Mutating a minibinder against janus-A

The target is the sex-regulated protein janus-A from Polyphaga.

Target sequence: MIRAAATASQQLRKMASSAIPQIKNVDIDPRGTFKYILIKVSCPDSDGKFEDKLIVRGYAECGYHSDINDKVTDELQALKSSKVIKDWRSKVLGGGRIKHDPGAKTINVYGYSQGFGKADHELSVDIIKTQYPSYQITWSDEGY

Starting minibinder: LPEPTLEELEAWFYEALAEIERIVQRQRAAGPGGKPEARQQLEQLQQEILAASEQAIAAAGREPATGLSARLLIVAHEARKQVREELRKLQ

Folding the sequences together gives this model.
């Protein structure tokens, strides 16, 4: 009977398919005010079924929200090309701005993207909190 | 008592959304005189949704690589939006 061997193999598959943060939930500049986008990324899991992940990305060097998406697309394609992930899909769910004050441990999320529309900032805040749990994080539907 | 799984938390939020609808339907059947009870019930449920949302955010932070984390945050967010909107309508 090979139940013990199957169990060990099953545990190894779980370890290999989980716990690798190849695509960060949140990657934003460490300080300042900058544009951001909320993105749904889909990648196949160990069984080949696509799973979704919500990510937040924002960089002061990006003059347009579309520049942020270009960086993210390049990141995802590089991960695929190096075989860290098998495939990917993405959809920008909207954009805005982030004010990140690391000295005060505050993040404020507001505004919109003319090209991508307004992100649901309350959802973006939930995601940011998963990686900044000690911060005071607020949002507003005002501004741009 | 074991810590709830992401799947159990997701199910809890769907039940919370259903409970919001039941409270609203009972208030509509009772007319304006039913509004104080509905407001009290929704305020209590809102506190439960807020507490569950903090659990969901923490759980999603521990298990970031699953699509269930995304679904959980979405439904938690929808529950907070829905209870807030229904409370606003009762003002």
């Amino acid at each position: 009977m090979i139940r013990a061997a199957a169990t060990a193999s099953q545990q190894l598959r779980k370890m290999a398919s989980s716990a690798i943060p190849q695509i960060k939930n949140v990657d934003i500049d460490p300080r300042g005010t900058f544009k951001y986008i909320l993105i749904k990324v889909s990648c196949p899991d160990s069984d080949g079924k696509f799973e979704d992940k919500l990510i937040v990305r924002g960089y002061a060097e990006c003059g347009y929200h579309s520049d942020i998406n270009d960086k993210v697309t390049d990141e995802l394609q590089a991960l695929k090309s190096s075989k860290v992930i098998k495939d990917w899909r993405s959809k920008v769910l909207g954009g805005g701005r982030i004010k990140h004050d690391p000295g005060a441990k505050t993040i404020n999320v507001y505004g919109y993207s003319q090209g991508f529309g307004k992100a649901d900032h309350e959802l973006s805040v939930d995601i940011i909190k998963t990686q900044y749990p000690s911060y005071q994080i607020t949002w507003s539907d005002e501004g741009y | 008592l074991p810590e709830p799984t992401l799947e159990e938390l997701e199910a809890w939020f769907y039940e919370a959304l259903a409970e919001i609808e039941r409270i609203v339907q009972r208030q509509r059947a009772a007319g304006p005189g039913g509004k104080p009870e509905a407001r009290q019930q929704l305020e209590q449920l809102q506190q439960e949704i807020l507490a569950a949302s903090e659990q969901a955010i923490a759980a999603a932070g521990r298990e970031p690589a699953t699509g269930l984390s995304a679904r959980l945050l979405i439904v938690a967010h929808e529950a907070r939006k829905q209870v807030r909107e229904e409370l606003r309508k009762l003002q």

All structures and binding effects here are model predictions, so experiments might show something different.

From what the model said, the first variant, R80N/K81P, likely weakened binding greatly. In the starting binder's third helix, Arg80 formed salt bridges with target Glu122 and Asp126, and Lys81 formed one with Asp120. The variant could not be placed reliably on the target. Removing both positive charges opposite this acidic patch probably hurt, and proline may also have disrupted the helix.

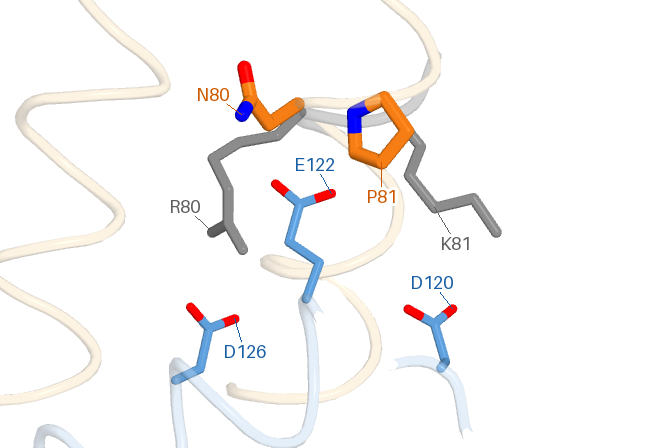
R80N/K81P overlaid on the earlier pose near target Asp120, Glu122 and Asp126, with old side chains gray, new ones orange and target residues blue. In every panel, a dashed line is a polar contact in that particular model; the text counts only contacts that most of the models share.

For A65I/R84H, the predicted change in binding was a decrease. In the binder's loop, Ala65 grazed target Ile20, and isoleucine only added a faint touch on Pro21. On the third helix, His84 lost the arginine's salt bridge to target Glu122. Histidine is shorter and mostly uncharged, making it the likelier cause.

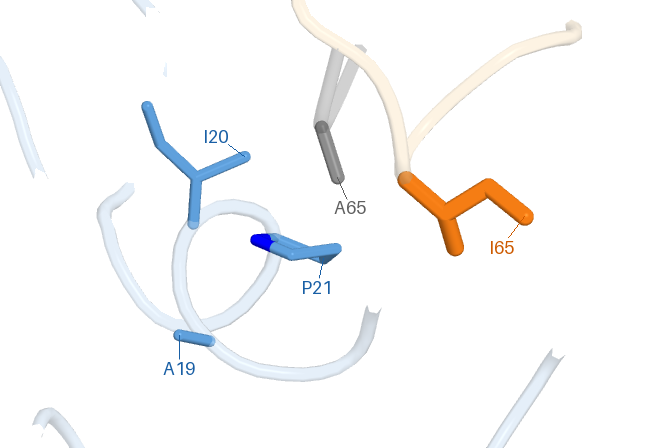
A65I beside target Ala19, Ile20 and Pro21.

Next came A65S/H77R, judged about neutral for predicted binding. Binder Ser65 settled against target Pro21. On the third helix, His77 had hydrogen-bonded to target Asp120 and packed against it, Glu122 and Leu123. Arginine kept the packing and formed salt bridges to both acids, but binder Lys81 lost its bridge to Asp120, perhaps offsetting the gain. The starting design stayed.

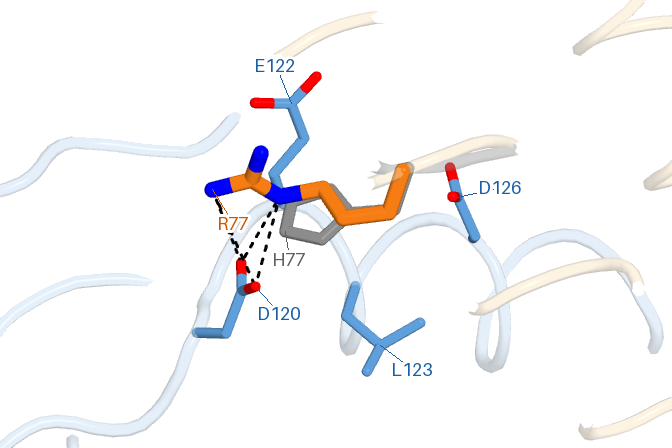
H77R with target Asp120, Glu122, Leu123 and Asp126.

According to the model, K35R/A60I likely strengthened binding. Both sites lie on the binder's second helix. Ala60 had only brushed target Thr130, whereas the larger isoleucine packed against it, a reasonable match for threonine's methyl group. Neither residue at binder position 35 made lasting target contact, so I60's packing is the natural explanation, though it was not tested alone. This became the best design so far.

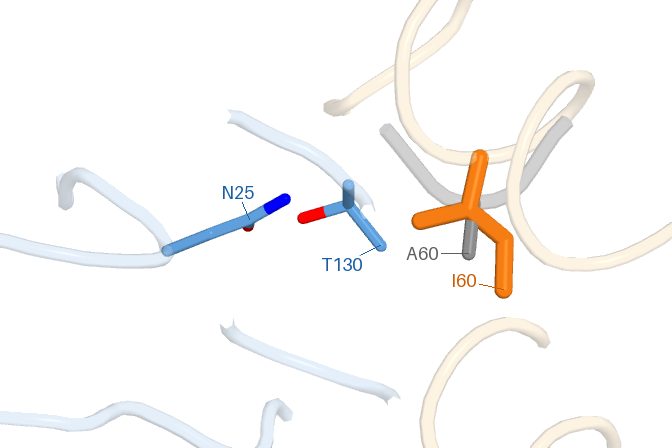
A60I near target Asn25 and Thr130, with the old binder overlaid on the new pose.

With L45A/G61L, also on the second helix, computed binding went down. Binder position 45 stayed clear of the target. Gly61 had skimmed target Thr130, and leucine packed against both Thr130 and Pro133. Binder Ala70 gained contact with target Lys53, but binder Ile57 lost its packing on Asp126 and Thr130. The added bulk may have pushed the helix off its existing contacts.

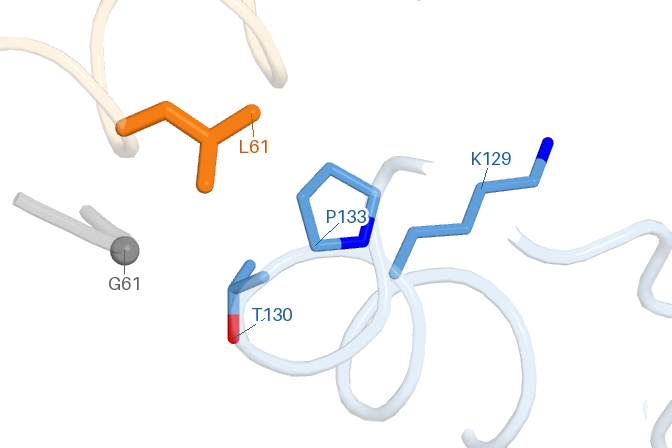
G61L with target Lys129, Thr130 and Pro133.

The predicted verdict on A65V/I74F was destabilizing for binding. The binder's Val65 lost alanine's light touch on target Pro21. On the third helix, Ile74 had rested against target Leu54, and phenylalanine reached Leu123 as well. The binder shifted on the target, possibly to accommodate the ring.

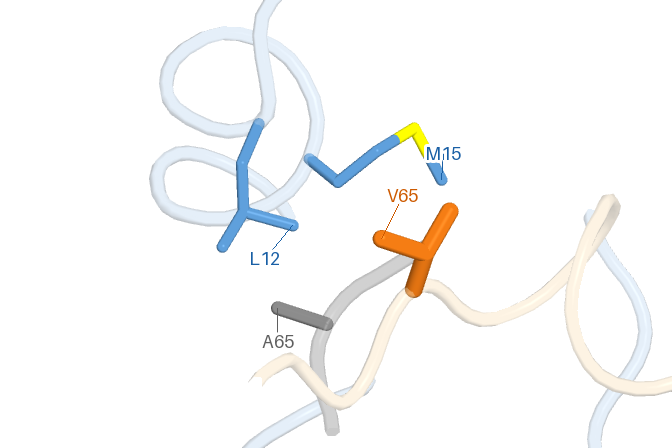
A65V near target Leu12 and Met15, with the old binder overlaid on the new pose.

Going by the model, W12Y/A59K likely enhanced binding. These positions, on the binder's first and second helices, had no consistent target contact before or after, so contacts do not explain the result. Both mutations joined K35R/A60I in the best design so far.

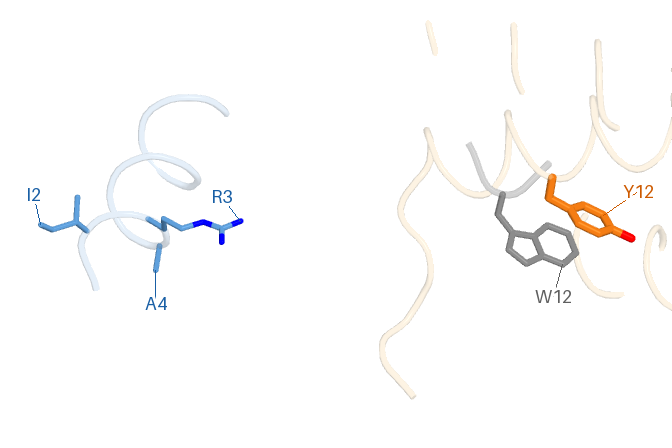
W12Y with target Ile2, Arg3 and Ala4.

The modelled effect of L73F/R84Y was a drop in binding. On the binder's third helix, Leu73 had lightly touched target Leu123, Asp126 and Ile127, while phenylalanine packed against Asp126, Ile127 and Thr130. However, Tyr84 gave up the salt bridge to target Glu122. Binder Ile74 also lost target Leu54, and binder Lys81 lost Asp120. The new packing apparently could not make up for those losses.

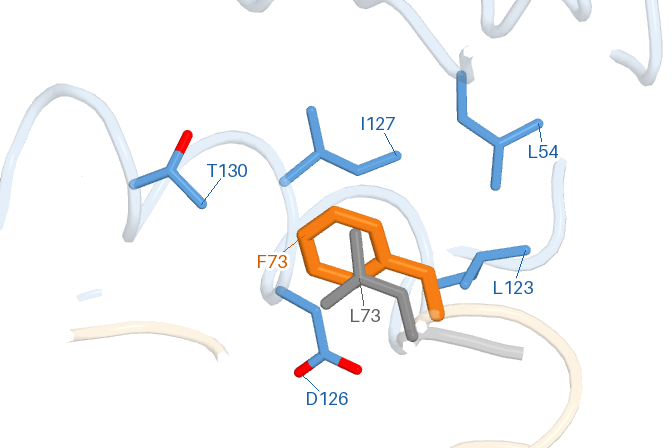
L73F among target Leu54, Leu123, Asp126, Ile127 and Thr130.

Then came L73R/R80T, predicted to be strongly destabilizing for binding. No dependable bound arrangement emerged. The binder's Arg73 put a charge where leucine had bordered the nonpolar target residues Leu123 and Ile127, and Thr80 removed the charge that paired with Glu122 and Asp126. Either could have been responsible.

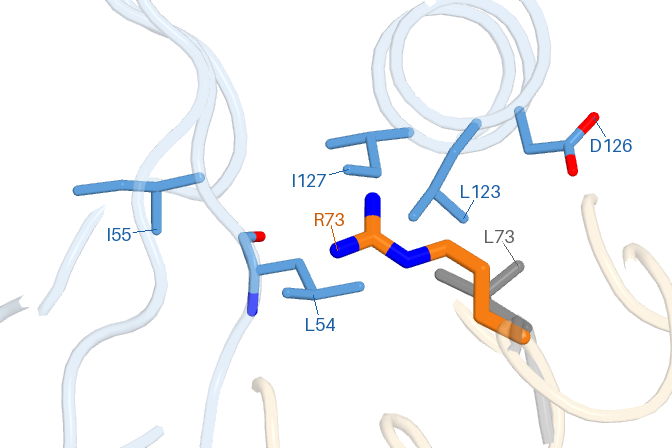
L73R overlaid on the earlier pose near target Leu54, Ile55, Leu123, Asp126 and Ile127.

The model suggested that G61T/I74D greatly diminished binding. Binder Asp74 lost isoleucine's packing on target Leu54 and only grazed Leu123, and a carboxylate is poorly suited to such greasy neighbors. Binder Thr61 packed against target Pro133, and binder Leu73 gained Ile127. As with leucine at 61, though, binder Ile57 came away from target Thr130, again suggesting little room in glycine's place.

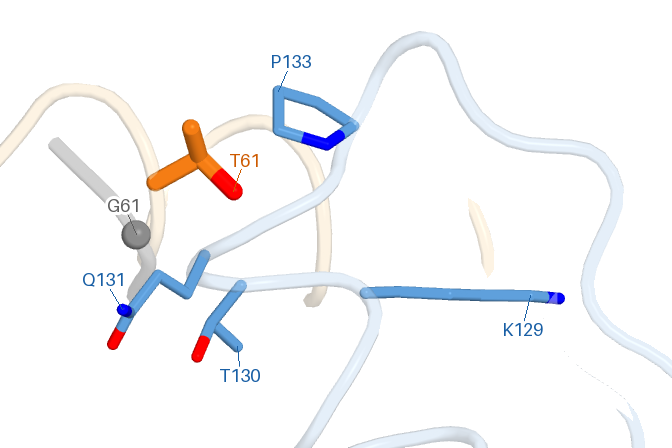
G61T with target Lys129, Thr130, Gln131 and Pro133.

For E54D/I57E, predicted binding fell sharply, and the model found no convincing complex. On the binder's second helix, Glu54 had formed a salt bridge with target Lys129, which the shorter aspartate might not reach. Binder Ile57 had packed against target Asp126, Lys129 and Thr130. Glutamate there probably sacrificed that fit while bringing a like charge near Asp126.

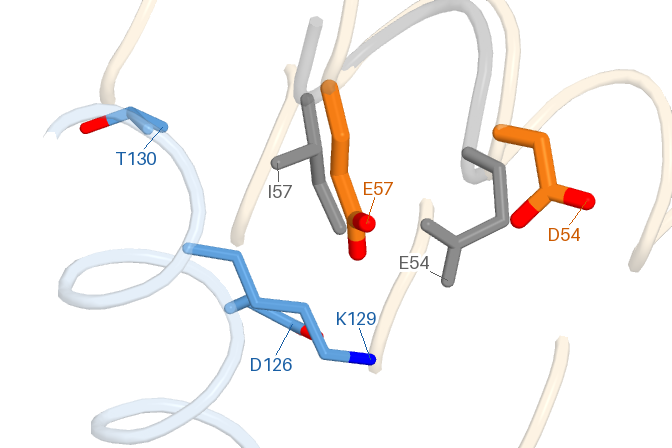
E54D/I57E with target Asp126, Lys129 and Thr130.

The variant A65G/L73E was rated strongly unfavorable for predicted binding. Its placement was too uncertain to read contacts from. Glycine removed the methyl group of binder Ala65, which in the best design so far lay against target Lys53, and may have loosened the loop. Binder Glu73 would have faced both nonpolar residues and the negative Asp126 on the target.

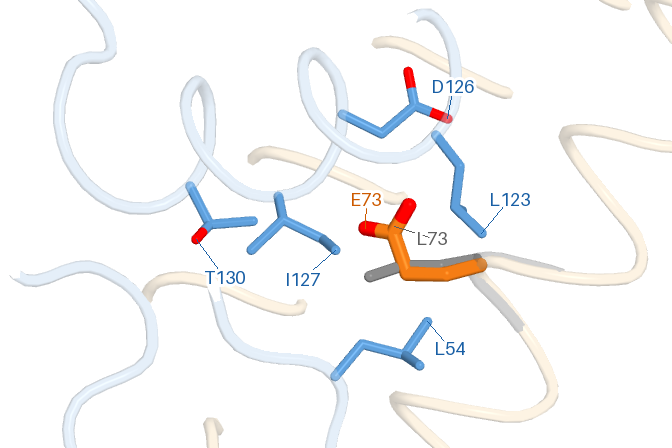
L73E overlaid on the earlier pose near target Leu54, Leu123, Asp126, Ile127 and Thr130.

By the model's account, L73I/R80Y likely cut binding severely. Again there was no trustworthy complex. Binder position 73 stayed hydrophobic this time, which points toward the loss of Arg80's salt bridges to target Glu122 and Asp126. Still, isoleucine branches closer to the backbone than leucine and may have fitted poorly too.

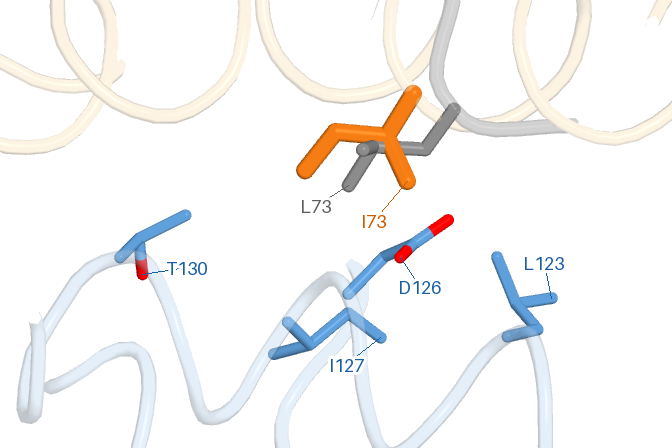
L73I with target Leu123, Asp126, Ile127 and Thr130.

The computed change for I60R/A65L was a large decrease in binding. The binder had no well-defined position on the target. Arginine replaced the compact nonpolar group that binder Ile60 set against target Thr130, and leucine may have crowded the spot where binder Ala65 met target Lys53. The two effects could not be separated.

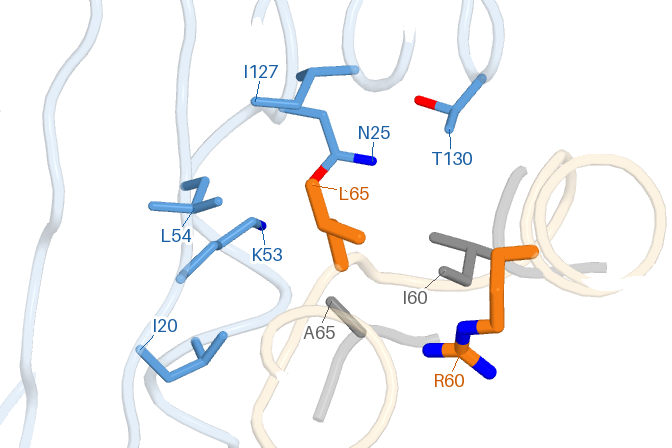
I60R/A65L with target Ile20, Asn25, Lys53, Leu54, Ile127 and Thr130.

Next was S69D/I74L, which came out as stabilizing for predicted binding. On the binder's third helix, neither serine nor aspartate at 69 held a target contact. Leu74 packed against target Leu54 just as isoleucine had, and binder Ala70 now did so too. Leucine's different branching may have let the helix sit more snugly, although a contribution from Asp69 cannot be excluded. Both were carried into the best design so far.

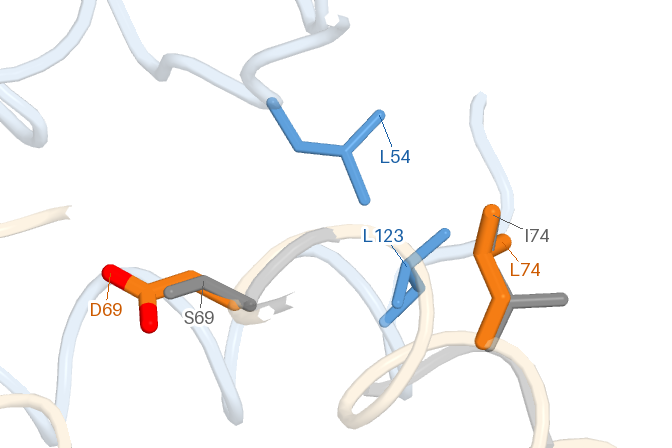
S69D/I74L with target Leu54 and Leu123.

From the model's results, I57A/A65S likely weakened binding a great deal. Binder Ser65 kept the contact alanine now made with target Ile20 and added a hydrogen bond to Lys53, while binder Leu74 gained Leu123. But binder Ala57 hardly reached target Asp126, Lys129 and Thr130, where isoleucine had packed. Since A65S had appeared in a neutral variant earlier, the lost bulk at 57 was the likelier cause.

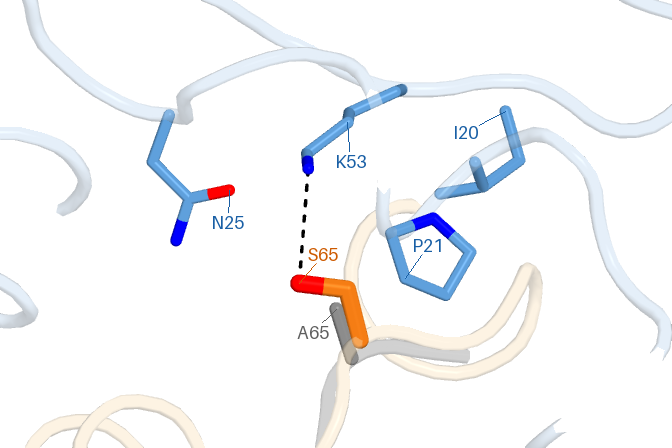
A65S with target Ile20, Pro21, Asn25 and Lys53.

For L74F/R84K, the predicted effect was reduced binding. Binder Phe74 again reached both target Leu54 and Leu123, but binder Ala70 lost its contact with Leu54. Binder Lys84 kept the positive charge yet made no lasting bridge to target Glu122, suggesting that arginine's reach and broad charged tip mattered.

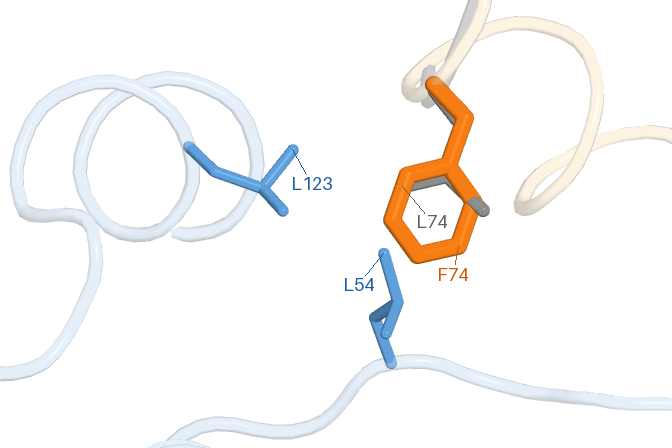
L74F with target Leu54 and Leu123.

The best design overall carried W12Y/K35R/A59K/A60I/S69D/I74L. Its predicted binding was far better than the starting design's, and its interface was modelled with confidence.

Final sequence: LPEPTLEELEAYFYEALAEIERIVQRQRAAGPGGRPEARQQLEQLQQEILAASEQAIAKIGREPATGLDARLLLVAHEARKQVREELRKLQ

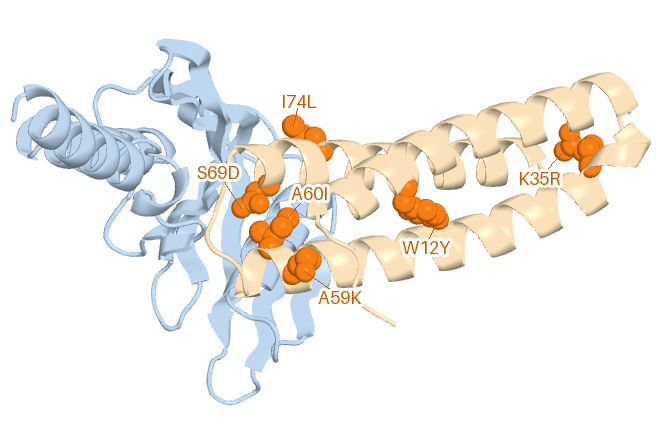
The final complex, with the target pale blue, the binder pale orange and side chains that differ from the start as orange spheres.

For this target, the predictions favor a binder that meets the acidic patch with positive and hydrogen-bonding side chains: Arg80 against target Glu122 and Asp126, Arg84 against Glu122, and His77 against Asp120, where arginine also seemed tolerated. Beside these, they favor medium-sized aliphatic residues: binder Ile57 against target Asp126, Lys129 and Thr130, Ile60 against Thr130, and Leu74 against Leu54. Small binder residues complete the fit, with Ala70 against target Asp52 and Leu54, and Ala65 against Ile20.

The predictions argue against replacing binder Arg80, Arg84 or Leu73, shrinking Ile57, enlarging Gly61, putting bulky side chains at 65 or phenylalanine at 74, and adding charge at 57, 60, 73 or 74. Mutations always came in pairs, so each of these is an inference. Extra contacts alone were a poor guide, since several variants gained packing in one place, lost an established interaction in another, and were predicted to bind less well.